# A Minibinder Against an XkdN-like Protein

The starting design was a helical minibinder of 93 residues that rested its first and fourth helices against an XkdN-like protein from Lactobacillaceae. None of the binders described here was made or assayed; all structures and binding effects are predictions.

Target sequence: MADQVSIQDFIVKKENEKRELKFARFKSPFIVREITNDENEALQKSATKRVKNPKTGQLEPQVDQNLYVDLLLAKSVVQPDLQDAELQEAYGTMGDEAGTLRAMLKVSELNQITKTVTDFAGVTESVDSDVKAVKN

Starting design: SYKRELYKRFRKFVEGLEGFSEKQIKKIKKVIKKARKKAGKAVKEAEKEFLEKPTKNSLLYFIGKLNRLKDPKIFEEAVEEAEEILKKEKANQ

Co-folded model of the target and the binder:
């Protein structure tokens, strides 16, 4: 019997993943979730500014990568609730979800969460080429 | 600082409430819209969150965004107005 590709092979329920990150300094794990394509598109749009092209004089879209990563972190971290008023006050970062996370974490912990979140979104903050480039 | 101490006092006051009545929510929405007109785009998403889900948490989030503004009077006025609404409407039960 020859198997044929069916359109039904591509009709599946989409589930977004979650991942726990346990850091020794904290009693409870951090939990990050996968964002949807619609959410990611909205985040990129929110991080896009119009920058004048000096050659044509026309405004062109340019993504502010630092802002995008901040927005992505704020959307992806579900535990702790980075919007929690008591948490934000404790770190002096009221109204700033990503700033709260940065204030809570050591560099290594923040890098670990950022990598997990960007891996979910298919965004790489660094390229592995730095290992190859340092060869010289 | 004075802004951080005012926020802390307001947060503890709001956290001590059981919730908001419908009358309180209606009046607080007016306070939020007034502050949003003064603050501009910086608080647009936080305004939307309260309008969609008017809770203690969404109120405190909006007020926290106001706390980040350079002009402290926008934050201070909104806190005063919201506090007055929450105290008065509770007393009328």

Binder helix 1 faced an acidic helix of the target. Its R4, Y7, K8 and R11 gathered around target E89, and Y7 also touched target M94. On binder helix 4, L60 lay against target A85, Y61 met target Q83 and E97, and K65 and R68 reached the target loop running from M94 to D96.

Each variant was built on the best design so far, called the template, and compared with it.

## Helix 4 and the target's acidic surface

Once I to V at position 25 and Y to R at position 61 were made, the predicted interaction weakened. I25, on helix 2, had no stable contact with the target, whereas Y61 had hydrogen-bonded to target E97. The variant could not be placed reliably, and the starting design remained the template.

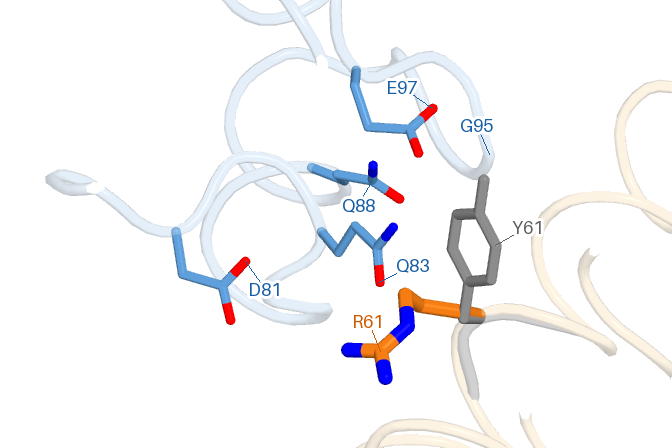
Y to R at position 61, overlaid on the template's pose, with the old side chain gray, the new one orange, and target residues including Q83 and E97 blue. Dashes in these pictures mark polar contacts in a single prediction; a bond that most other predictions lack is treated as absent in the text.

As for K to A at position 23 with K to E at position 65, this variant was predicted to bind more loosely. K23 had made no lasting contact, but K65 had donated a hydrogen bond to the backbone of target G95. Glutamate cannot do that and may have been repelled by target D96 and E97, although no dependable pose emerged to show it.

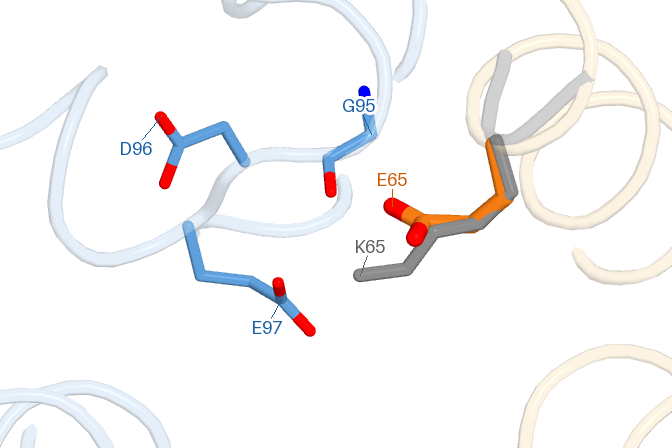
K to E at position 65, overlaid on the template's pose near target G95, D96 and E97.

The next substitutions were K to Y at position 8 and K to Q at position 65, and modelled binding worsened. The lysines had touched target E89 and G95, respectively, and without them the binding mode was uncertain. Removing positive charge opposite an acidic surface was a plausible cause, but neither change was examined alone.

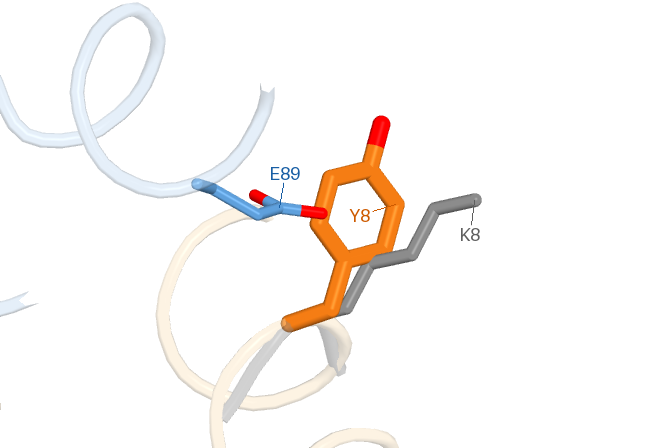
K to Y at position 8, overlaid on the template's pose beside target E89.

With E to N at position 15 and Y to R at position 61 in place, the computed interaction was undermined. E15, on helix 1, had only grazed target A85. Suspicion therefore fell on R61, shared with the first variant, which had likewise lacked a settled pose.

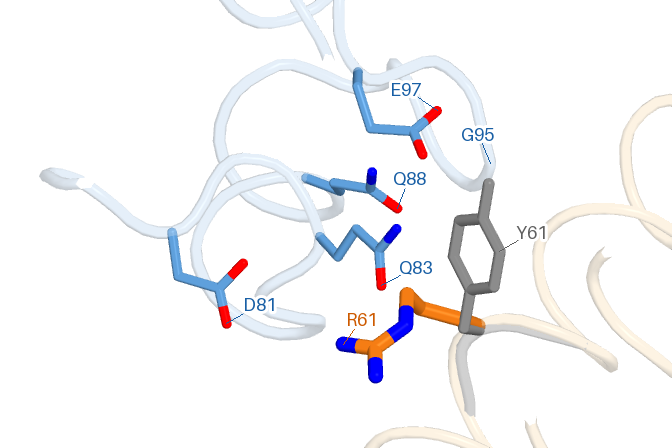
Y to R at position 61, superimposed on the template's pose near target Q83, Q88 and E97.

Taken alone, Y to R at position 61 also gave looser predicted binding. This substitution was thus enough to unsettle the pose. Arginine might seem a natural partner for target E97, but its long, charged side chain apparently suited this site poorly. Opposite charges do not guarantee a fit.

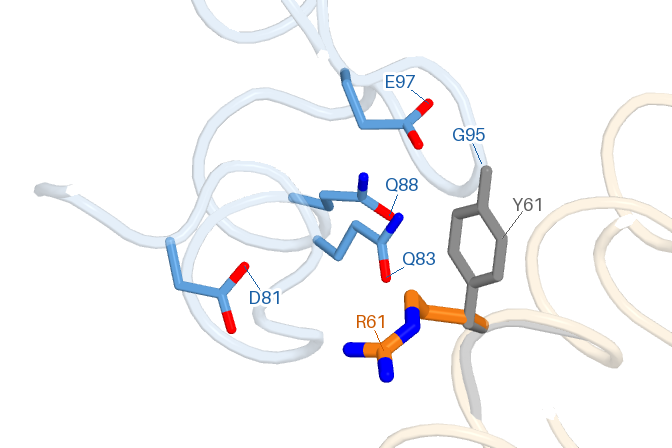
The single substitution Y to R at position 61, overlaid on the template's pose near target D81, Q83 and E97.

When Y to R at position 61 was joined by R to E at position 68, the consequence was again worse predicted binding. R68 had lain along the target loop and formed a salt bridge with target D96. The variant, for which no clear pose was found, probably added charge repulsion to the difficulty at position 61.

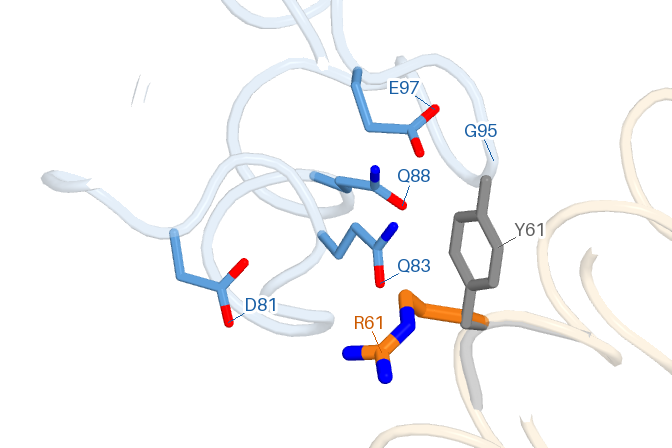
Y to R at position 61 in the double variant, overlaid on the template's pose near target Q83, G95 and E97.

## Helix 1 and the target helix

Once R to F at position 11 and E to M at position 15 were made, the predicted interaction strengthened. F11 gave up arginine's salt bridge with target E89 but packed across target A85, E86 and E89, while M15 settled against target E86. Glutamate has a nonpolar stem beneath its charged tip, which may explain why hydrophobic side chains suited this acidic helix.

Elsewhere, binder N57 gained a hydrogen bond to the backbone of target A85. Binder R4 and K8 lost their contacts with target E89, and R68 left target M94. Neither substitution could be credited alone, and both entered the template.

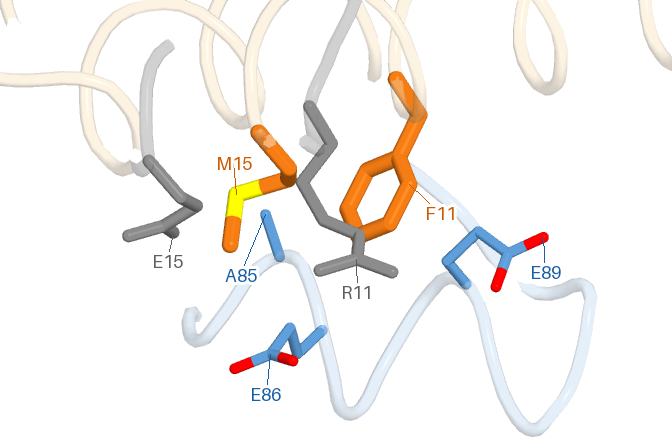
R to F at position 11 and E to M at position 15, with target A85, E86 and E89.

## Positions 57 and 68 on helix 4

In the case of R to T at position 68, the binder was expected to hold the target more loosely. Threonine still touched target G95 but lost both the packing and the salt bridge with target D96, presumably because it was short and uncharged.

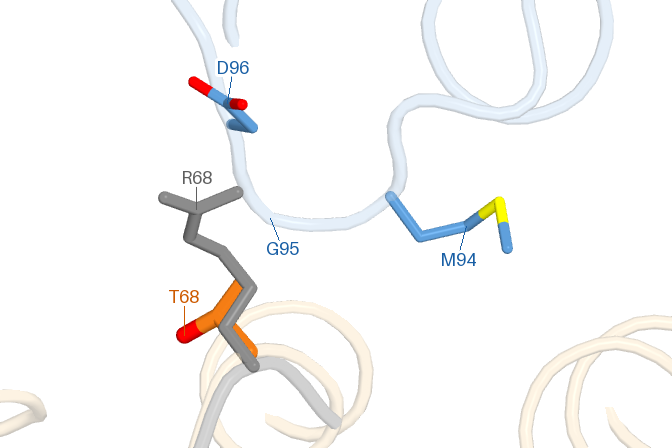
R to T at position 68, with target M94, G95 and D96.

The following substitution was R to F at position 68, and predicted binding worsened greatly. No reliable pose remained. A rigid ring without hydrogen-bond donors was probably a poor replacement for flexible arginine against the backbone and carboxylate of the target loop.

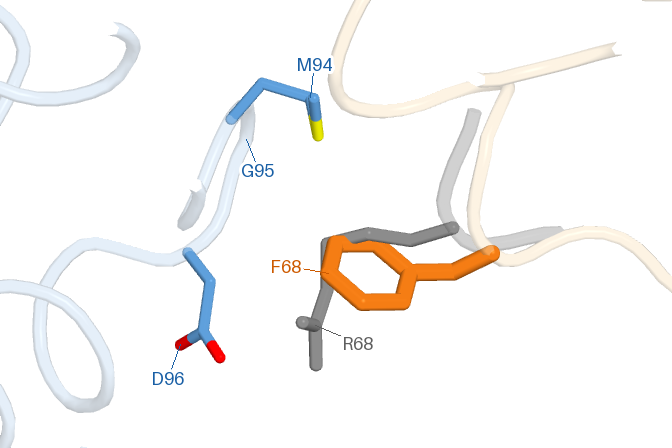
R to F at position 68, with target M94, G95 and D96.

After R to T at position 4 and N to H at position 57, the modelled interaction was severely undermined. In the template, R4 had hydrogen-bonded to the backbone of target G92, and N57 to that of target A85. Disturbing either bond could have left the variant without a well-defined pose.

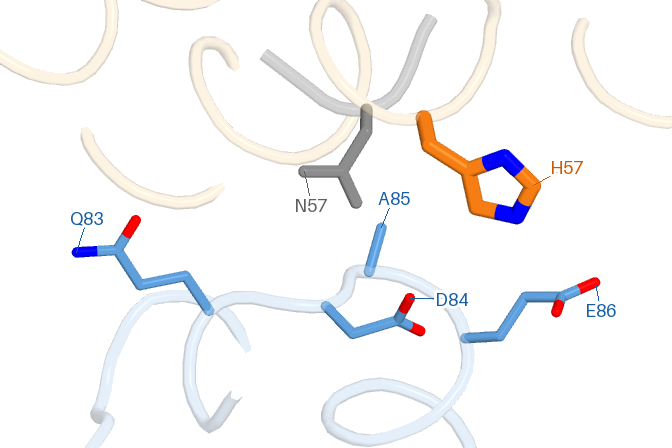
N to H at position 57, with target Q83, D84, A85 and E86.

As for N to R at position 57 with R to E at position 68, predicted binding was far looser. The pair replaced the partners of target A85 and D96 together, and the binder's placement became uncertain. Arginine may have been too long for the first site, and glutamate wrongly charged for the second.

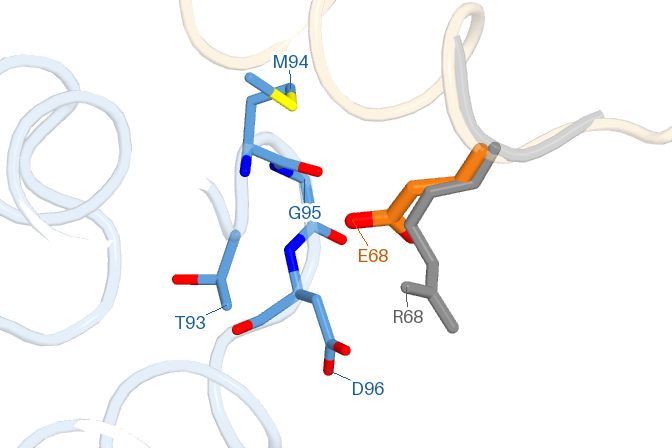
R to E at position 68, overlaid on the template's pose near target M94, G95 and D96.

N to L at position 57 was then examined by itself, and computed binding fell sharply. Leucine is close to asparagine in size, but its side chain cannot hydrogen-bond to the backbone of target A85. The loss of a credible pose suggested that the polar amide mattered. None of these variants displaced the template.

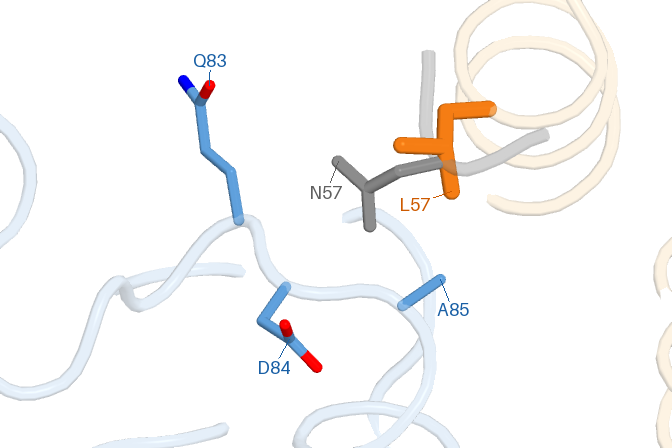
N to L at position 57, with target Q83, D84 and A85.

## The faces of helices 1 and 3

Once F to N at position 11 was made, the predicted interaction was much weaker. The ring had spanned target A85, E86 and E89, and a small polar amide probably could not cover that surface. No trustworthy pose was obtained.

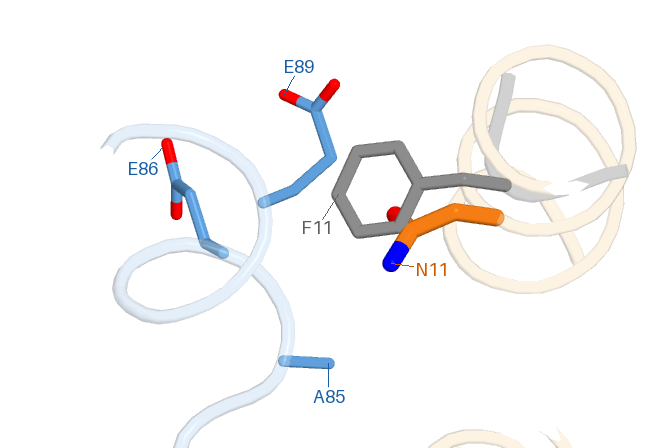
F to N at position 11, with target A85, E86 and E89.

With F to V at position 11 and E to Y at position 49, the variant was expected to bind far more loosely. E49, on helix 3, had only brushed target Q83. The unresolved pose hinted that position 11 needed size as well as nonpolar character, although the new tyrosine may have shared the blame.

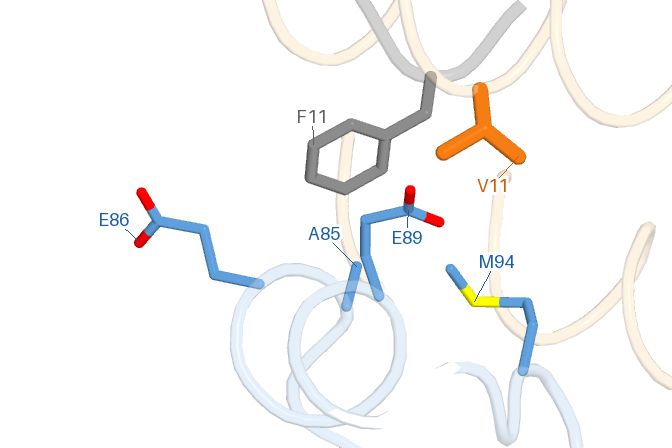
F to V at position 11, with target A85, E86, E89 and M94.

Next came E to N at position 49, and predicted binding improved greatly. N49 hydrogen-bonded to target Q83, as binder E45 now did too. Binder N57 added packing and a hydrogen bond with target D84, while L60 lost contact with target A85. A neutral amide can both donate and accept hydrogen bonds, and removing a negative charge may have eased the approach to this acidic target. The variant became the template.

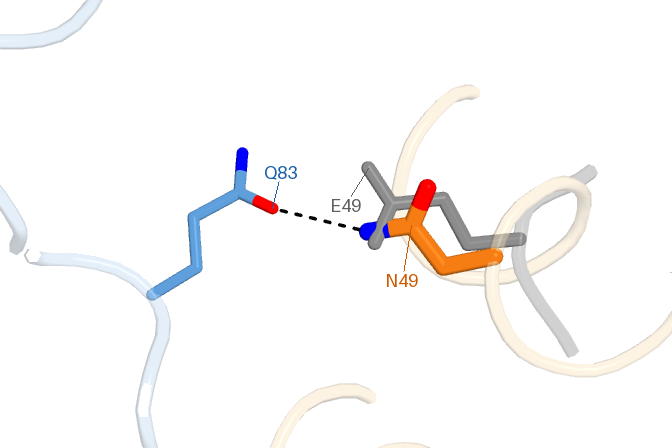
E to N at position 49, with target Q83.

## Around the target's M94 loop

Once K to G at position 41 and N to A at position 67 were made, the modelled interaction strengthened. Position 41, in a binder loop, had no persistent target contact before or after. A67, on helix 4, packed against target M94 as asparagine had, perhaps offering methionine a more suitable nonpolar neighbor.

Binder R4 gained a salt bridge with target E89 and packing against target G92 and M94, whereas R68 lost its salt bridge with target D96. The contributions of the substitutions could not be separated, and both were carried forward.

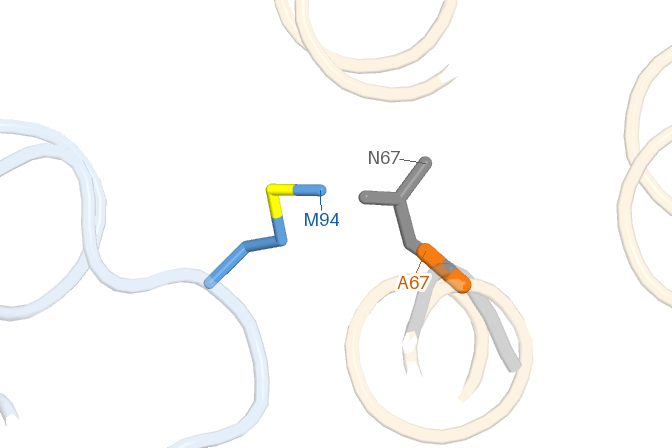
N to A at position 67, with target M94.

As for K to Y at position 3 with R to W at position 68, the prediction was looser binding. Position 3 remained at the fringe of target M94. W68 kept the packing on target G95 and D96 but lacked arginine's hydrogen bond to the backbone of target M94, and binder R4 slipped off target G92. These losses may explain the decline, and the template was retained.

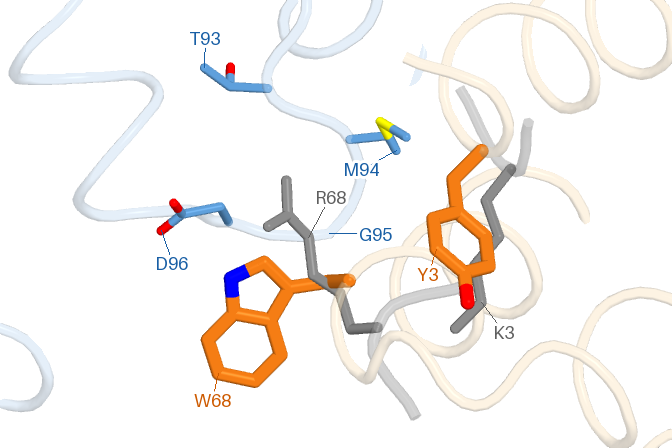
R to W at position 68 and K to Y at position 3, with target T93, M94, G95 and D96.

## Opposite target E86 and E97

The substitutions M to W at position 15 and Y to A at position 61 were made together, and predicted binding held at about the template's level. W15 lay against target E86 as methionine had. A61 lost tyrosine's hydrogen bonds to target Q83 and E97 and only skimmed target Q83 and A85.

The contacts did not explain why this cost so little. Tryptophan may have compensated, or the earlier penalty at position 61 may have come more from introducing arginine than from removing tyrosine. The template stayed unchanged.

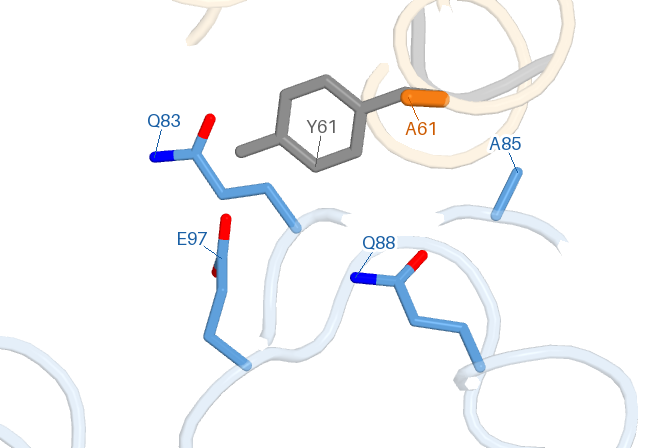
Y to A at position 61, with target Q83, A85, Q88 and E97.

## The whole interface

The best design overall carried F11, M15, G41, N49 and A67. It was predicted to bind far better than the starting design, with a confidently modelled interface.

Final design: SYKRELYKRFFKFVMGLEGFSEKQIKKIKKVIKKARKKAGGAVKEAEKNFLEKPTKNSLLYFIGKLARLKDPKIFEEAVEEAEEILKKEKANQ

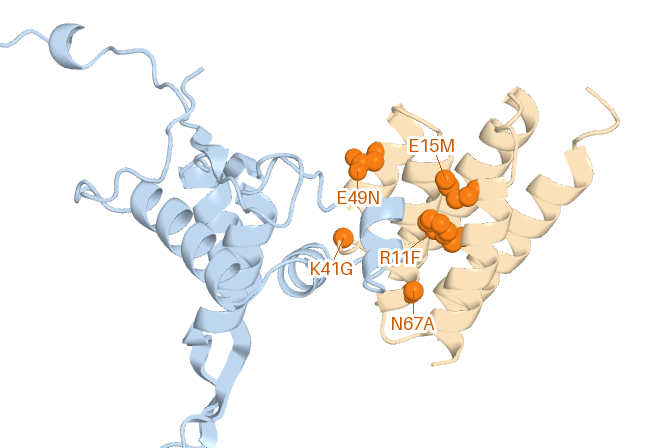
The final complex, with the target pale blue, the binder pale orange, and side chains that differ from the start shown as orange spheres.

Against the target helix bearing A85, E86 and E89, the predictions favored broad nonpolar packing, supplied by an aromatic ring at binder position 11 with methionine at 15. Near target Q83 and D84 and the backbone of A85, they favored short neutral amides at binder positions 49 and 57, supported by E45. Along the target loop and its flanking acids, they favored long basic side chains at binder positions 4, 65 and 68, although only 68 was varied alone. Binder Y7 and A67 provided packing against target M94.

The predictions argued against small side chains at position 11, leucine at 57, arginine at 61, and threonine or phenylalanine at 68. On the weaker evidence of paired substitutions, they also disfavored larger residues at 57, tryptophan at 68, and acidic residues at 65 or 68.